Client: The target is an acyl-CoA transferase from Devosia, possibly one domain of it, with this sequence: MAARKGEQILVALEAVLQAAVPALGRNTPLPEAIDQVLRLLDGPPAQQTEAYLNPPMYEFTMRPFVQIIVVNSDDAARDAAVDTLYQALAAAIAGITDLGGLITDIRPQPPSAAPRELFGMPGMSGAEFDIEIDYWSETTAG
The starting binder is a 66-residue minibinder: SKEEVHTGAVRFPAADGKADARFARFLKQHEAATRRKYPGADIRIDAEKRIEGDNAVYTITTTVRQ

Modelled complex:
Amino acid sequence: MAARKGEQILVALEAVLQAAVPALGRNTPLPEAIDQVLRLLDGPPAQQTEAYLNPPMYEFTMRPFVQIIVVNSDDAARDAAVDTLYQALAAAIAGITDLGGLITDIRPQPPSAAPRELFGMPGMSGAEFDIEIDYWSETTAG
Amino acid sequence: SKEEVHTGAVRFPAADGKADARFARFLKQHEAATRRKYPGADIRIDAEKRIEGDNAVYTITTTVRQ
Repeated sequence: MAARKGEQILVALEAVLQAAVPALGRNTPLPEAIDQVLRLLDGPPAQQTEAYLNPPMYEFTMRPFVQIIVVNSDDAARDAAVDTLYQALAAAIAGITDLGGLITDIRPQPPSAAPRELFGMPGMSGAEFDIEIDYWSETTAG
Repeated sequence: SKEEVHTGAVRFPAADGKADARFARFLKQHEAATRRKYPGADIRIDAEKRIEGDNAVYTITTTVRQ
């Protein structure tokens, strides 16, 4: 059974991001002892908009997101590491056109300074950014 | 010989200047889906763009001959 179009997209996106930053994982849990976290998360379910065609095709938008967390007592080194990782990932996304014919558009969003889950922890810096993706599927499962 | 003609439309936001590129990526997928539905057929796909409000609307006419 072939994976849903949305799953194929997330696997392909993961591969592009891992090529730039090999430590990046998809949907990995936060480690007990946090020193660095690099992960792609699937995000909310894709939202369908409709077009009626023969054969039928349905438009979807998904919004996965990336978390970067670095723990280091040296403030400047910590901030520089976050920025370096963000720039590598942003450059990899900027090189995407249609993700092997899977998508119609990809729009990385501006980063926020703090991960949704780990606000305010000492010695920790992070960035989180959403990636908005438009795609079409032949099924309503997306 | 048999001939089927199908029409449909897709819409993309017009304001950001990317509608033609989005349509081209969509159309590649739509053509592939059409060829899967009608294997071996002679397929012609024509498109006409119009701006309607905030959207670029592409009307697609697919002619299938078997």
Where on the target does it sit, and what holds it there?

Consultant: The target's site mixes greasy and charged patches. Tyr52, Met57 and Trp136 lie on its strands, with Leu53, Asn54 and Pro55 close by. Around them sit acids (Glu50, Asp98, Asp105, Glu138) and one nearby base, Lys5. The binder meets this surface with its first strand and first helix. Its Val10, Phe12 and Phe26 cover the greasy part, its Arg22, Arg25 and Arg36 face acids, and its His6, Lys37 and Tyr38 hydrogen-bond to the target's Asn54. Both the structures and the outcomes discussed here are computed from models of the two chains together; none of it is measured.

Client: Start with p.Arg22Lys, on the helix. What does the arginine do, and what does lysine change?

Consultant: Arg22 lies against the target's Asp105 and forms a salt bridge with it, though the target's Arg107, also positive, is near. The design is predicted to bind better, and it becomes the best design so far. Lys22 keeps all of those contacts. The binder's Lys18 now also reaches Asp105, while its Asp16 comes close to that same acid. These changes are small and don't clearly explain the gain.

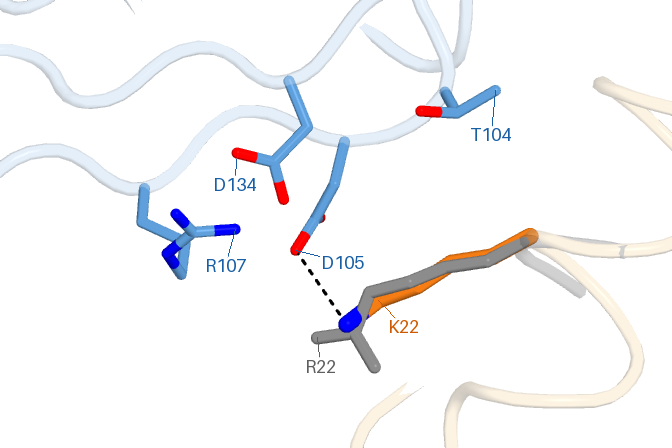
Close-up of p.Arg22Lys, old side chain gray and new one orange, with the target's Thr104, Asp105, Arg107 and Asp134 in blue. These views use one predicted model apiece and draw its polar contacts as dashes; some don't hold up in repeat predictions, and the text doesn't count them.

Client: Next, p.Ile51Arg, on the second strand.

Consultant: Ile51 has no lasting contact with the target. The design is predicted to bind about as well as before, so the best design so far stays. Arg51 finds no partner either, which fits a position outside the interface.

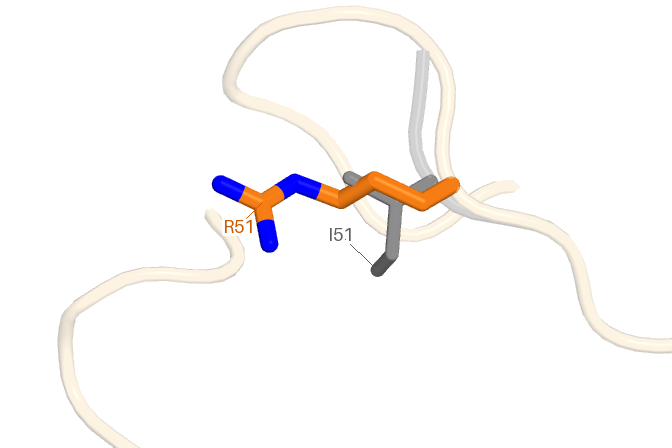
Close-up of p.Ile51Arg, with no target residue close enough to be drawn.

Client: Now two edits together, p.Arg11Tyr+p.Gln29Glu.

Consultant: Arg11, on the first strand, touches nothing steadily. Gln29, on the helix, hydrogen-bonds to the target's Lys5. The design is predicted to bind worse and is not carried forward. Glu29 does form a salt bridge with Lys5 and rests on the target's Met57, while Tyr11 only grazes Glu50. However, the binder's His6 loses its hydrogen bond to the target's Asn54, which may be part of the cost. The two edits can't be separated here.

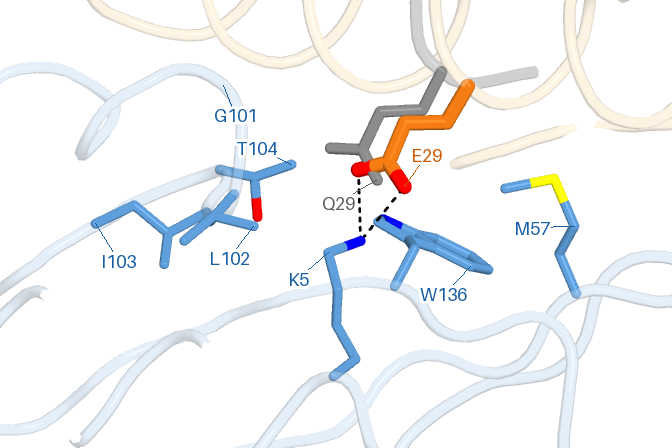
Close-up of p.Gln29Glu with the target's Lys5, Met57, Gly101, Leu102, Ile103, Thr104 and Trp136.

Client: And p.Val10Trp+p.Arg36Ser?

Consultant: Val10, on the first strand, sits against the target's Leu53 and Trp136. Arg36, on the helix, has a salt bridge with the target's Glu138. The design is predicted to bind far worse, and the best design so far is unchanged. Trp10 keeps Trp136 but leaves Leu53, Ser36 touches nothing steadily, and His6 again loses Asn54. Tryptophan's bulk may fit poorly, but this pair doesn't show how the cost divides.

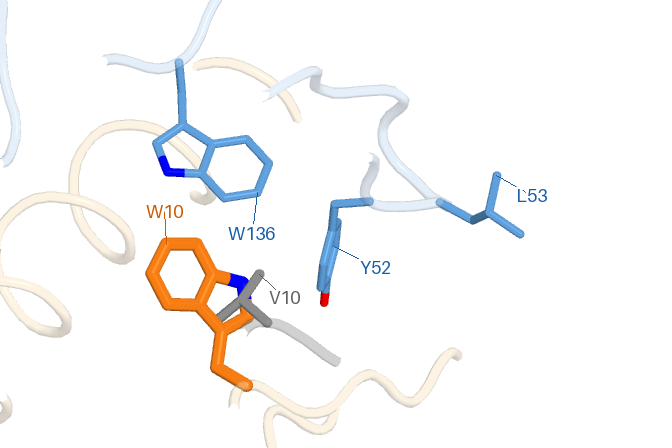
Close-up of p.Val10Trp, from the design that also carries p.Arg36Ser, with the target's Tyr52, Leu53 and Trp136.

Client: Then take p.Val10Trp alone.

Consultant: The starting point is the same valine, against Leu53 and Trp136. On its own, the edit is computed to be unfavorable, though less severely than the pair, and it is dropped. Trp10 again holds only Trp136. The binder's Phe26 moves from Leu53 to the target's Tyr52, His30 gains contact with Tyr52, and Tyr38 loses its hydrogen bond to Asn54. The larger side chain probably disturbs a fit that suits valine.

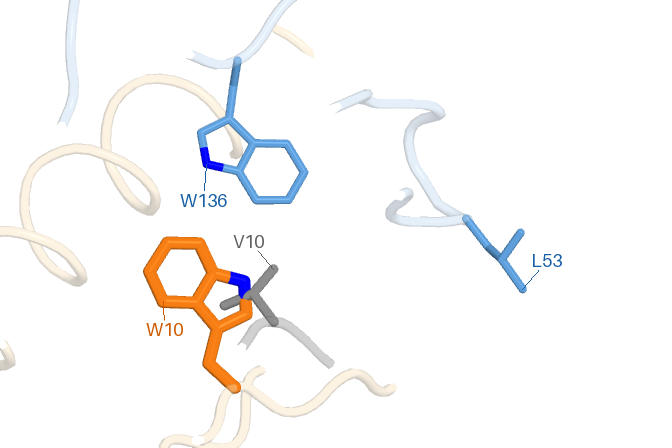
Close-up of p.Val10Trp as a single edit, with the target's Leu53 and Trp136.

Client: What about p.Gly8Ile+p.Val10Trp, two positions on the same strand?

Consultant: Gly8 just grazes the target's Tyr52 and Leu53, and Val10 has the contacts already described. The design is predicted to bind far worse, so it is set aside. Ile8 and Trp10 both crowd onto Tyr52, and Trp10 gives up Trp136. The backbone of the binder's Ala9 gains a hydrogen bond to Tyr52, yet Tyr38 loses Asn54. Too much bulk along this strand is a plausible reason.

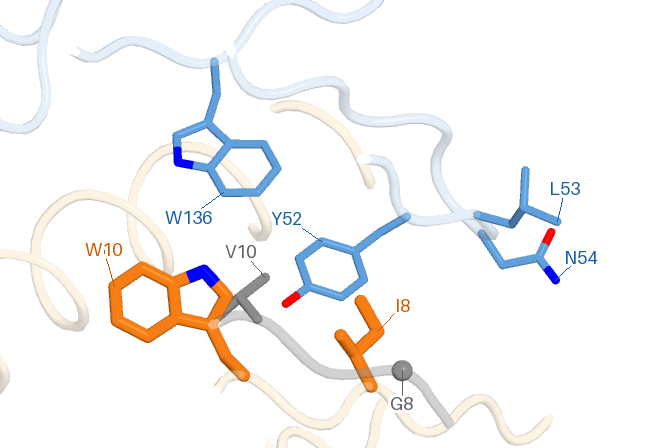
Close-up of p.Gly8Ile+p.Val10Trp with the target's Tyr52, Leu53, Asn54 and Trp136.

Client: Back to the helix, with p.Lys18Leu.

Consultant: Lys18 forms a salt bridge with the target's Asp105. The design comes out about level with the best design so far, which stays in place. Leu18 has no steady contact, so the bridge is lost at little predicted cost. Lys22 still pairs with Asp105, which may make Lys18 redundant.

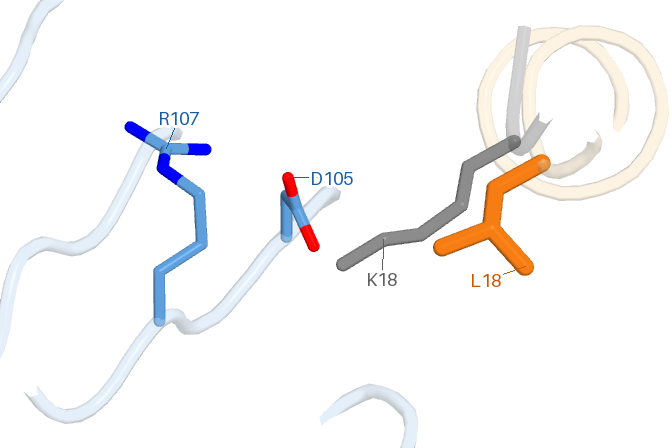
Close-up of p.Lys18Leu with the target's Asp105 and Arg107.

Client: Lys22 came in with the first edit. How does p.Lys22Tyr do?

Consultant: Lys22 rests on the target's Asp105 and is salt-bridged to it. The design is predicted to bind far worse and is rejected. Tyr22 hydrogen-bonds to Asp105 and touches Thr104, but the whole binder shifts, and contacts from Val10 to Leu53 and from Lys18 to Asp105 disappear. A neutral hydrogen bond is probably a poor substitute for a positive charge beside this acid.

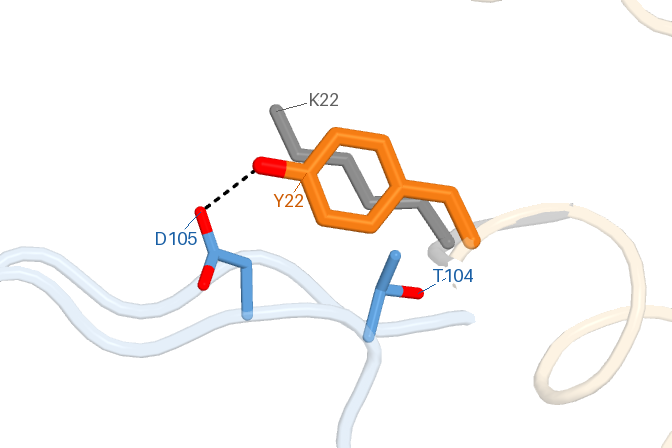
Close-up of p.Lys22Tyr with the target's Thr104 and Asp105.

Client: Would p.Lys22His be any different at that spot?

Consultant: The same salt bridge to Asp105 is at stake. This edit is also computed to be strongly unfavorable, and Lys22 stays. His22 lies against the target's Thr104 and Asp105 without a salt bridge, while Val10, Phe26 and His30 all move onto Tyr52. Histidine is mostly uncharged at neutral pH, so the likely reason is again the missing charge.

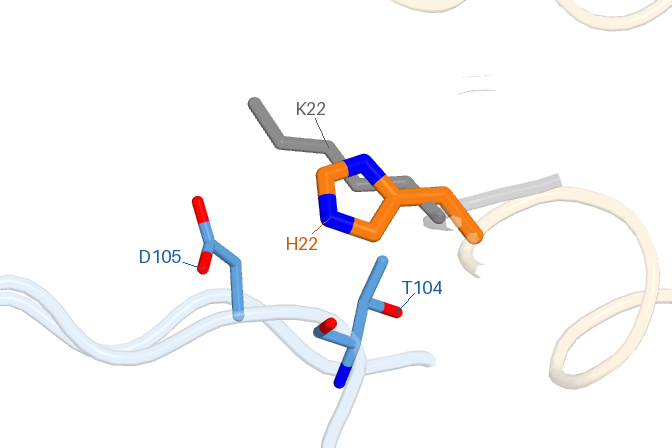
Close-up of p.Lys22His with the target's Thr104 and Asp105.

Client: Now the greasy part of the helix, with p.Phe26Leu.

Consultant: Phe26 lies against the target's Leu53, Met57 and Trp136. The design is predicted to bind far worse and goes no further. The model no longer places the binder with confidence, so no new contacts can be read. Leucine is smaller and has no aromatic ring, so it probably fills this greasy patch less well.

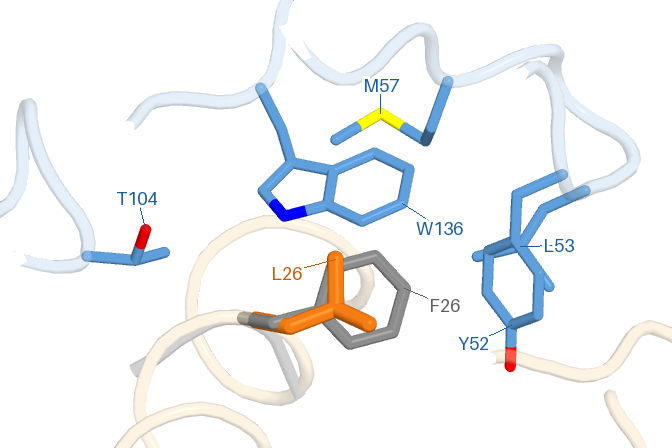
Close-up of p.Phe26Leu with the target's Tyr52, Leu53, Met57, Thr104 and Trp136.

Client: And p.Phe12Leu+p.Phe26Tyr, which keeps a ring at position 26?

Consultant: Phe12, on the first strand, lightly touches the target's Glu59 and Trp136; Phe26 has the contacts just described. This design, too, is predicted to bind far worse, and the best design so far holds. Again the binder's placement is unreliable. Tyrosine's polar hydroxyl may sit badly among greasy neighbors, but losing the ring at position 12 could matter as well.

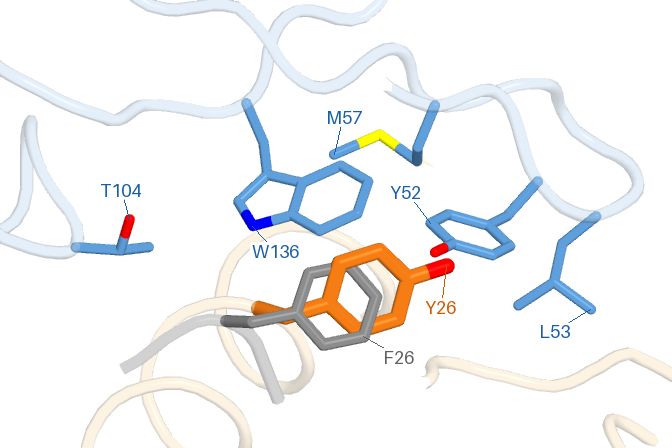
Close-up of p.Phe26Tyr with the target's Tyr52, Leu53, Met57, Thr104 and Trp136.

Client: Next, p.Gln29Lys+p.Tyr38Met.

Consultant: Gln29 hydrogen-bonds to the target's Lys5, and Tyr38, in the loop after the helix, to its Asn54. The design is predicted to bind far worse and is not kept. Lys29 turns to Met57 and hydrogen-bonds to the backbone of the target's Gly101. Met38 touches nothing steadily, and His6 loses Asn54. Placing a lysine near Lys5 and removing a polar group near Asn54 both look costly, but their shares are unknown.

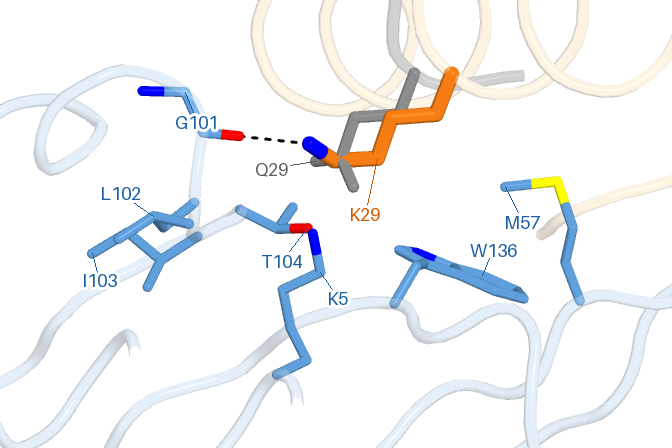
Close-up of p.Gln29Lys with the target's Lys5, Met57, Gly101, Leu102, Ile103, Thr104 and Trp136.

Client: Does p.Ala33Met use the helix surface differently?

Consultant: Ala33 rests on the target's Glu138. The edit is computed to be unfavorable, so alanine remains. Met33 does touch more, reaching the target's Pro55 and Met57 as well as Glu138. Elsewhere, though, Gln29 loses its hydrogen bond to Lys5, and Val10 and Phe26 leave Leu53. The longer side chain may gain its contacts by disturbing its neighbors.

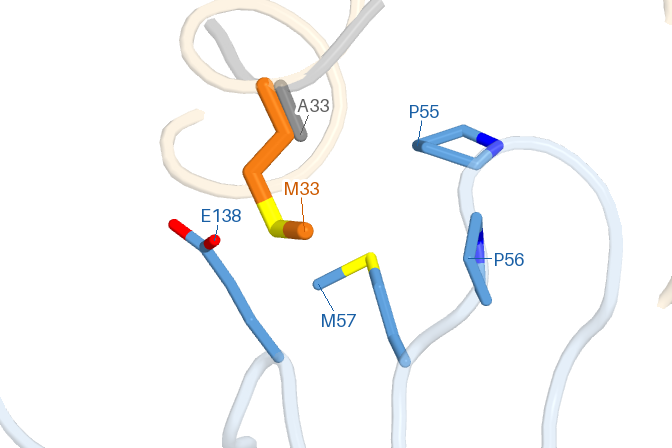
Close-up of p.Ala33Met with the target's Pro55, Pro56, Met57 and Glu138.

Client: Try p.Arg25Glu, a reversal of charge.

Consultant: Arg25 lies against the target's Asp98 and Thr104, and its side chain hydrogen-bonds to the backbone of Thr104. The design is predicted to bind worse, and Arg25 stays. Glu25 touches Gly101 and Thr104 but now sits near Asp98, another acid. Repulsion between the two negative charges is the likely reason.

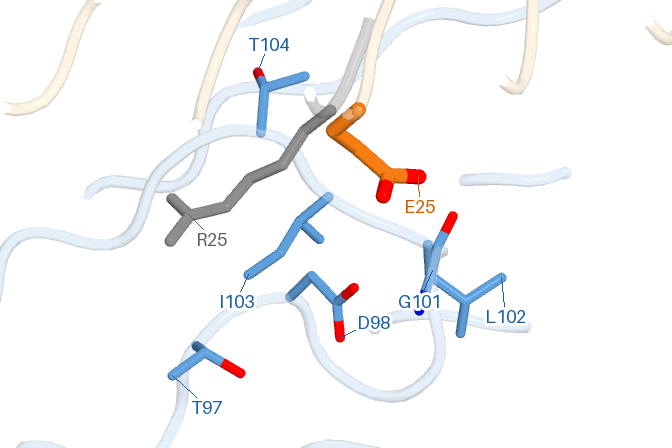
Close-up of p.Arg25Glu with the target's Thr97, Asp98, Gly101, Leu102, Ile103 and Thr104.

Client: Now p.Arg11Lys+p.Tyr38Gln.

Consultant: Arg11 has no steady contact, while Tyr38 hydrogen-bonds to the target's Asn54. The pair is computed to be unfavorable and is discarded. Lys11 only grazes the target's Glu50. Gln38 makes no steady contact, and the binder's Lys37 also loses its hydrogen bond to Asn54. Weaker polar contact with Asn54 may be the reason, though the edits aren't separated.

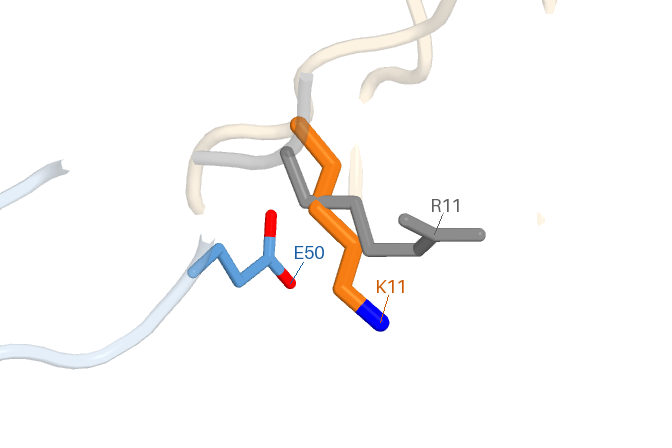
Close-up of p.Arg11Lys with the target's Glu50.

Client: Gly8 has only been changed alongside Val10. What does p.Gly8Ile do alone?

Consultant: Gly8 lightly touches the target's Tyr52 and Leu53. Alone, the edit is predicted to make binding far worse, and glycine is retained. Ile8 still only grazes the same two residues. Meanwhile Val10 leaves Leu53 and Trp136 for Tyr52, and His6 loses Asn54. The added bulk probably pushes the strand off its preferred fit.

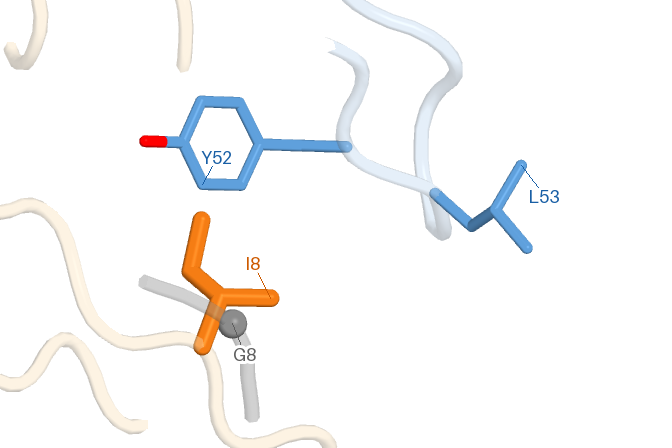
Close-up of p.Gly8Ile as a single edit, with the target's Tyr52 and Leu53.

Client: And p.Ala47Ser, on the second strand?

Consultant: Ala47 has no steady contact with the target. The prediction is essentially unchanged, and so is the best design so far. Ser47 makes no contact either, as expected of a small edit away from the interface.

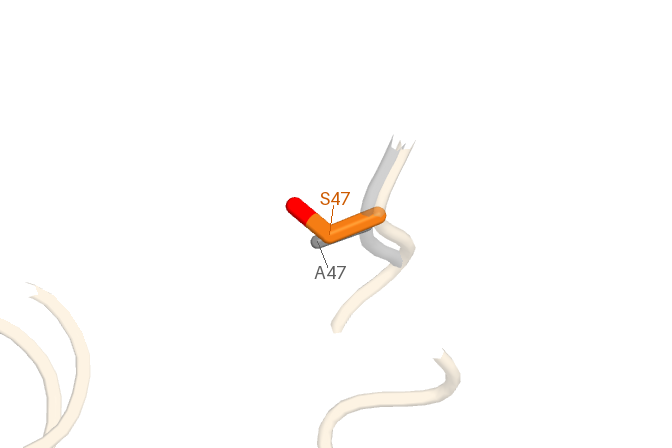
Close-up of p.Ala47Ser, with no target residue close enough to be drawn.

Client: Arg36 was changed earlier, but only together with Val10. What about p.Arg36Gly?

Consultant: Arg36 holds a salt bridge with the target's Glu138. The design is predicted to bind better and becomes the best design so far, even though Gly36 touches nothing steadily and the bridge is gone. Val10, Phe26 and His30 now rest on Tyr52; the first two leave Leu53, and His30 leaves Met57. Losing a long charged side chain may let the binder settle differently, but the contacts don't really explain the gain.

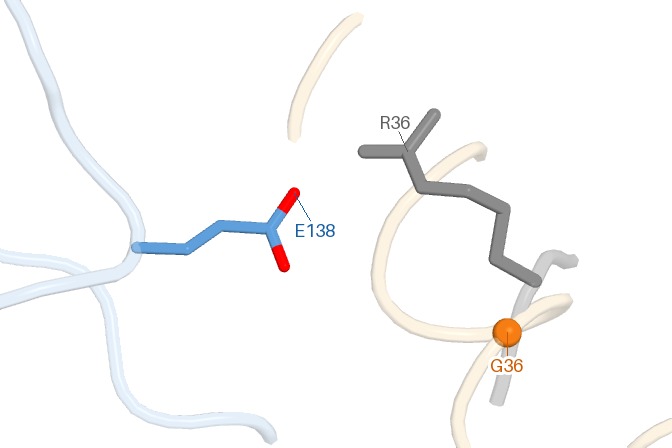
Close-up of p.Arg36Gly with the target's Glu138.

Client: On that design, consider p.Ala14Asn+p.His30Phe.

Consultant: Ala14, in a loop, touches nothing steadily, and His30 lies against the target's Tyr52. The design is predicted to bind better and takes over as the best design so far. Phe30 covers Tyr52, Pro55 and Met57. The backbone of Gly8 gains a hydrogen bond to Tyr52, Thr34 reaches Pro55, and Tyr38 regains Asn54, while Lys18 loses Asp105. A greasy aromatic ring suits this patch. Asn14 has no steady contact, so Phe30 is the likelier source of the gain, though the pair doesn't prove it.

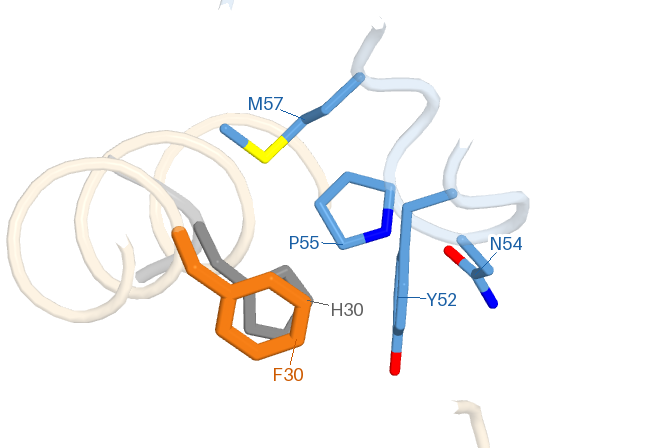
Close-up of p.His30Phe with the target's Tyr52, Asn54, Pro55 and Met57.

Client: Which design is the overall best, and what does it carry?

Consultant: It is this latest one, with p.Ala14Asn+p.Arg22Lys+p.His30Phe+p.Arg36Gly relative to the start. It is predicted to bind far better than the starting design, and its modeled interface is confident.
The final sequence: SKEEVHTGAVRFPNADGKADAKFARFLKQFEAATRGKYPGADIRIDAEKRIEGDNAVYTITTTVRQ

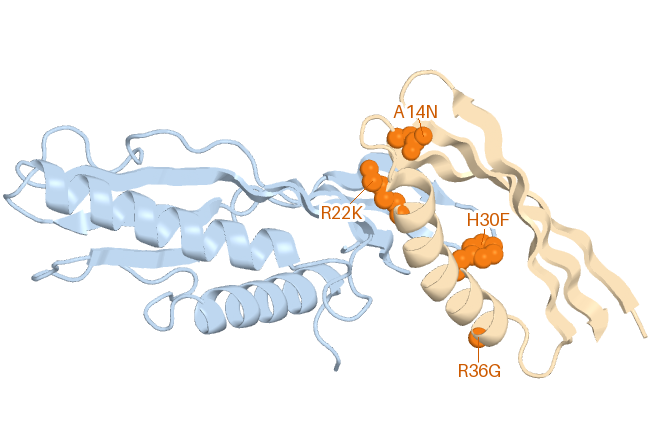
The whole final complex, target pale blue and binder pale orange, with the side chains that differ from the start as orange spheres.

Client: What, then, does this target want from a binder?

Consultant: The predictions favor an aromatic, greasy center on the helix. Phe26 rests on the target's Met57 and Trp136, and both replacements there are computed to be strongly unfavorable, although tyrosine was tested only alongside a second edit. Phe30 seems to suit Tyr52, Pro55 and Met57, with the same kind of doubt.

Next to the target's acids, they favor positive charge at two positions. Lysine is the best of the four residues seen at position 22, facing Asp105, and arginine beats glutamate at position 25, near Asp98. More charge isn't always better: Lys18 looks dispensable, and so does the salt bridge from Arg36 to Glu138.

The first strand favors slim side chains, glycine at position 8 and valine at position 10. Ala33 is best left small too, since methionine gains contacts there and still does worse. Gln29, near Lys5, and Tyr38, near Asn54, are worth keeping, but more tentatively, because they were changed only in pairs.

What to avoid is bulk on that strand, a negative charge near Asp98, and the loss of positive charge beside Asp105. Counting contacts is not enough either, as several designs gain some and are still predicted to bind worse.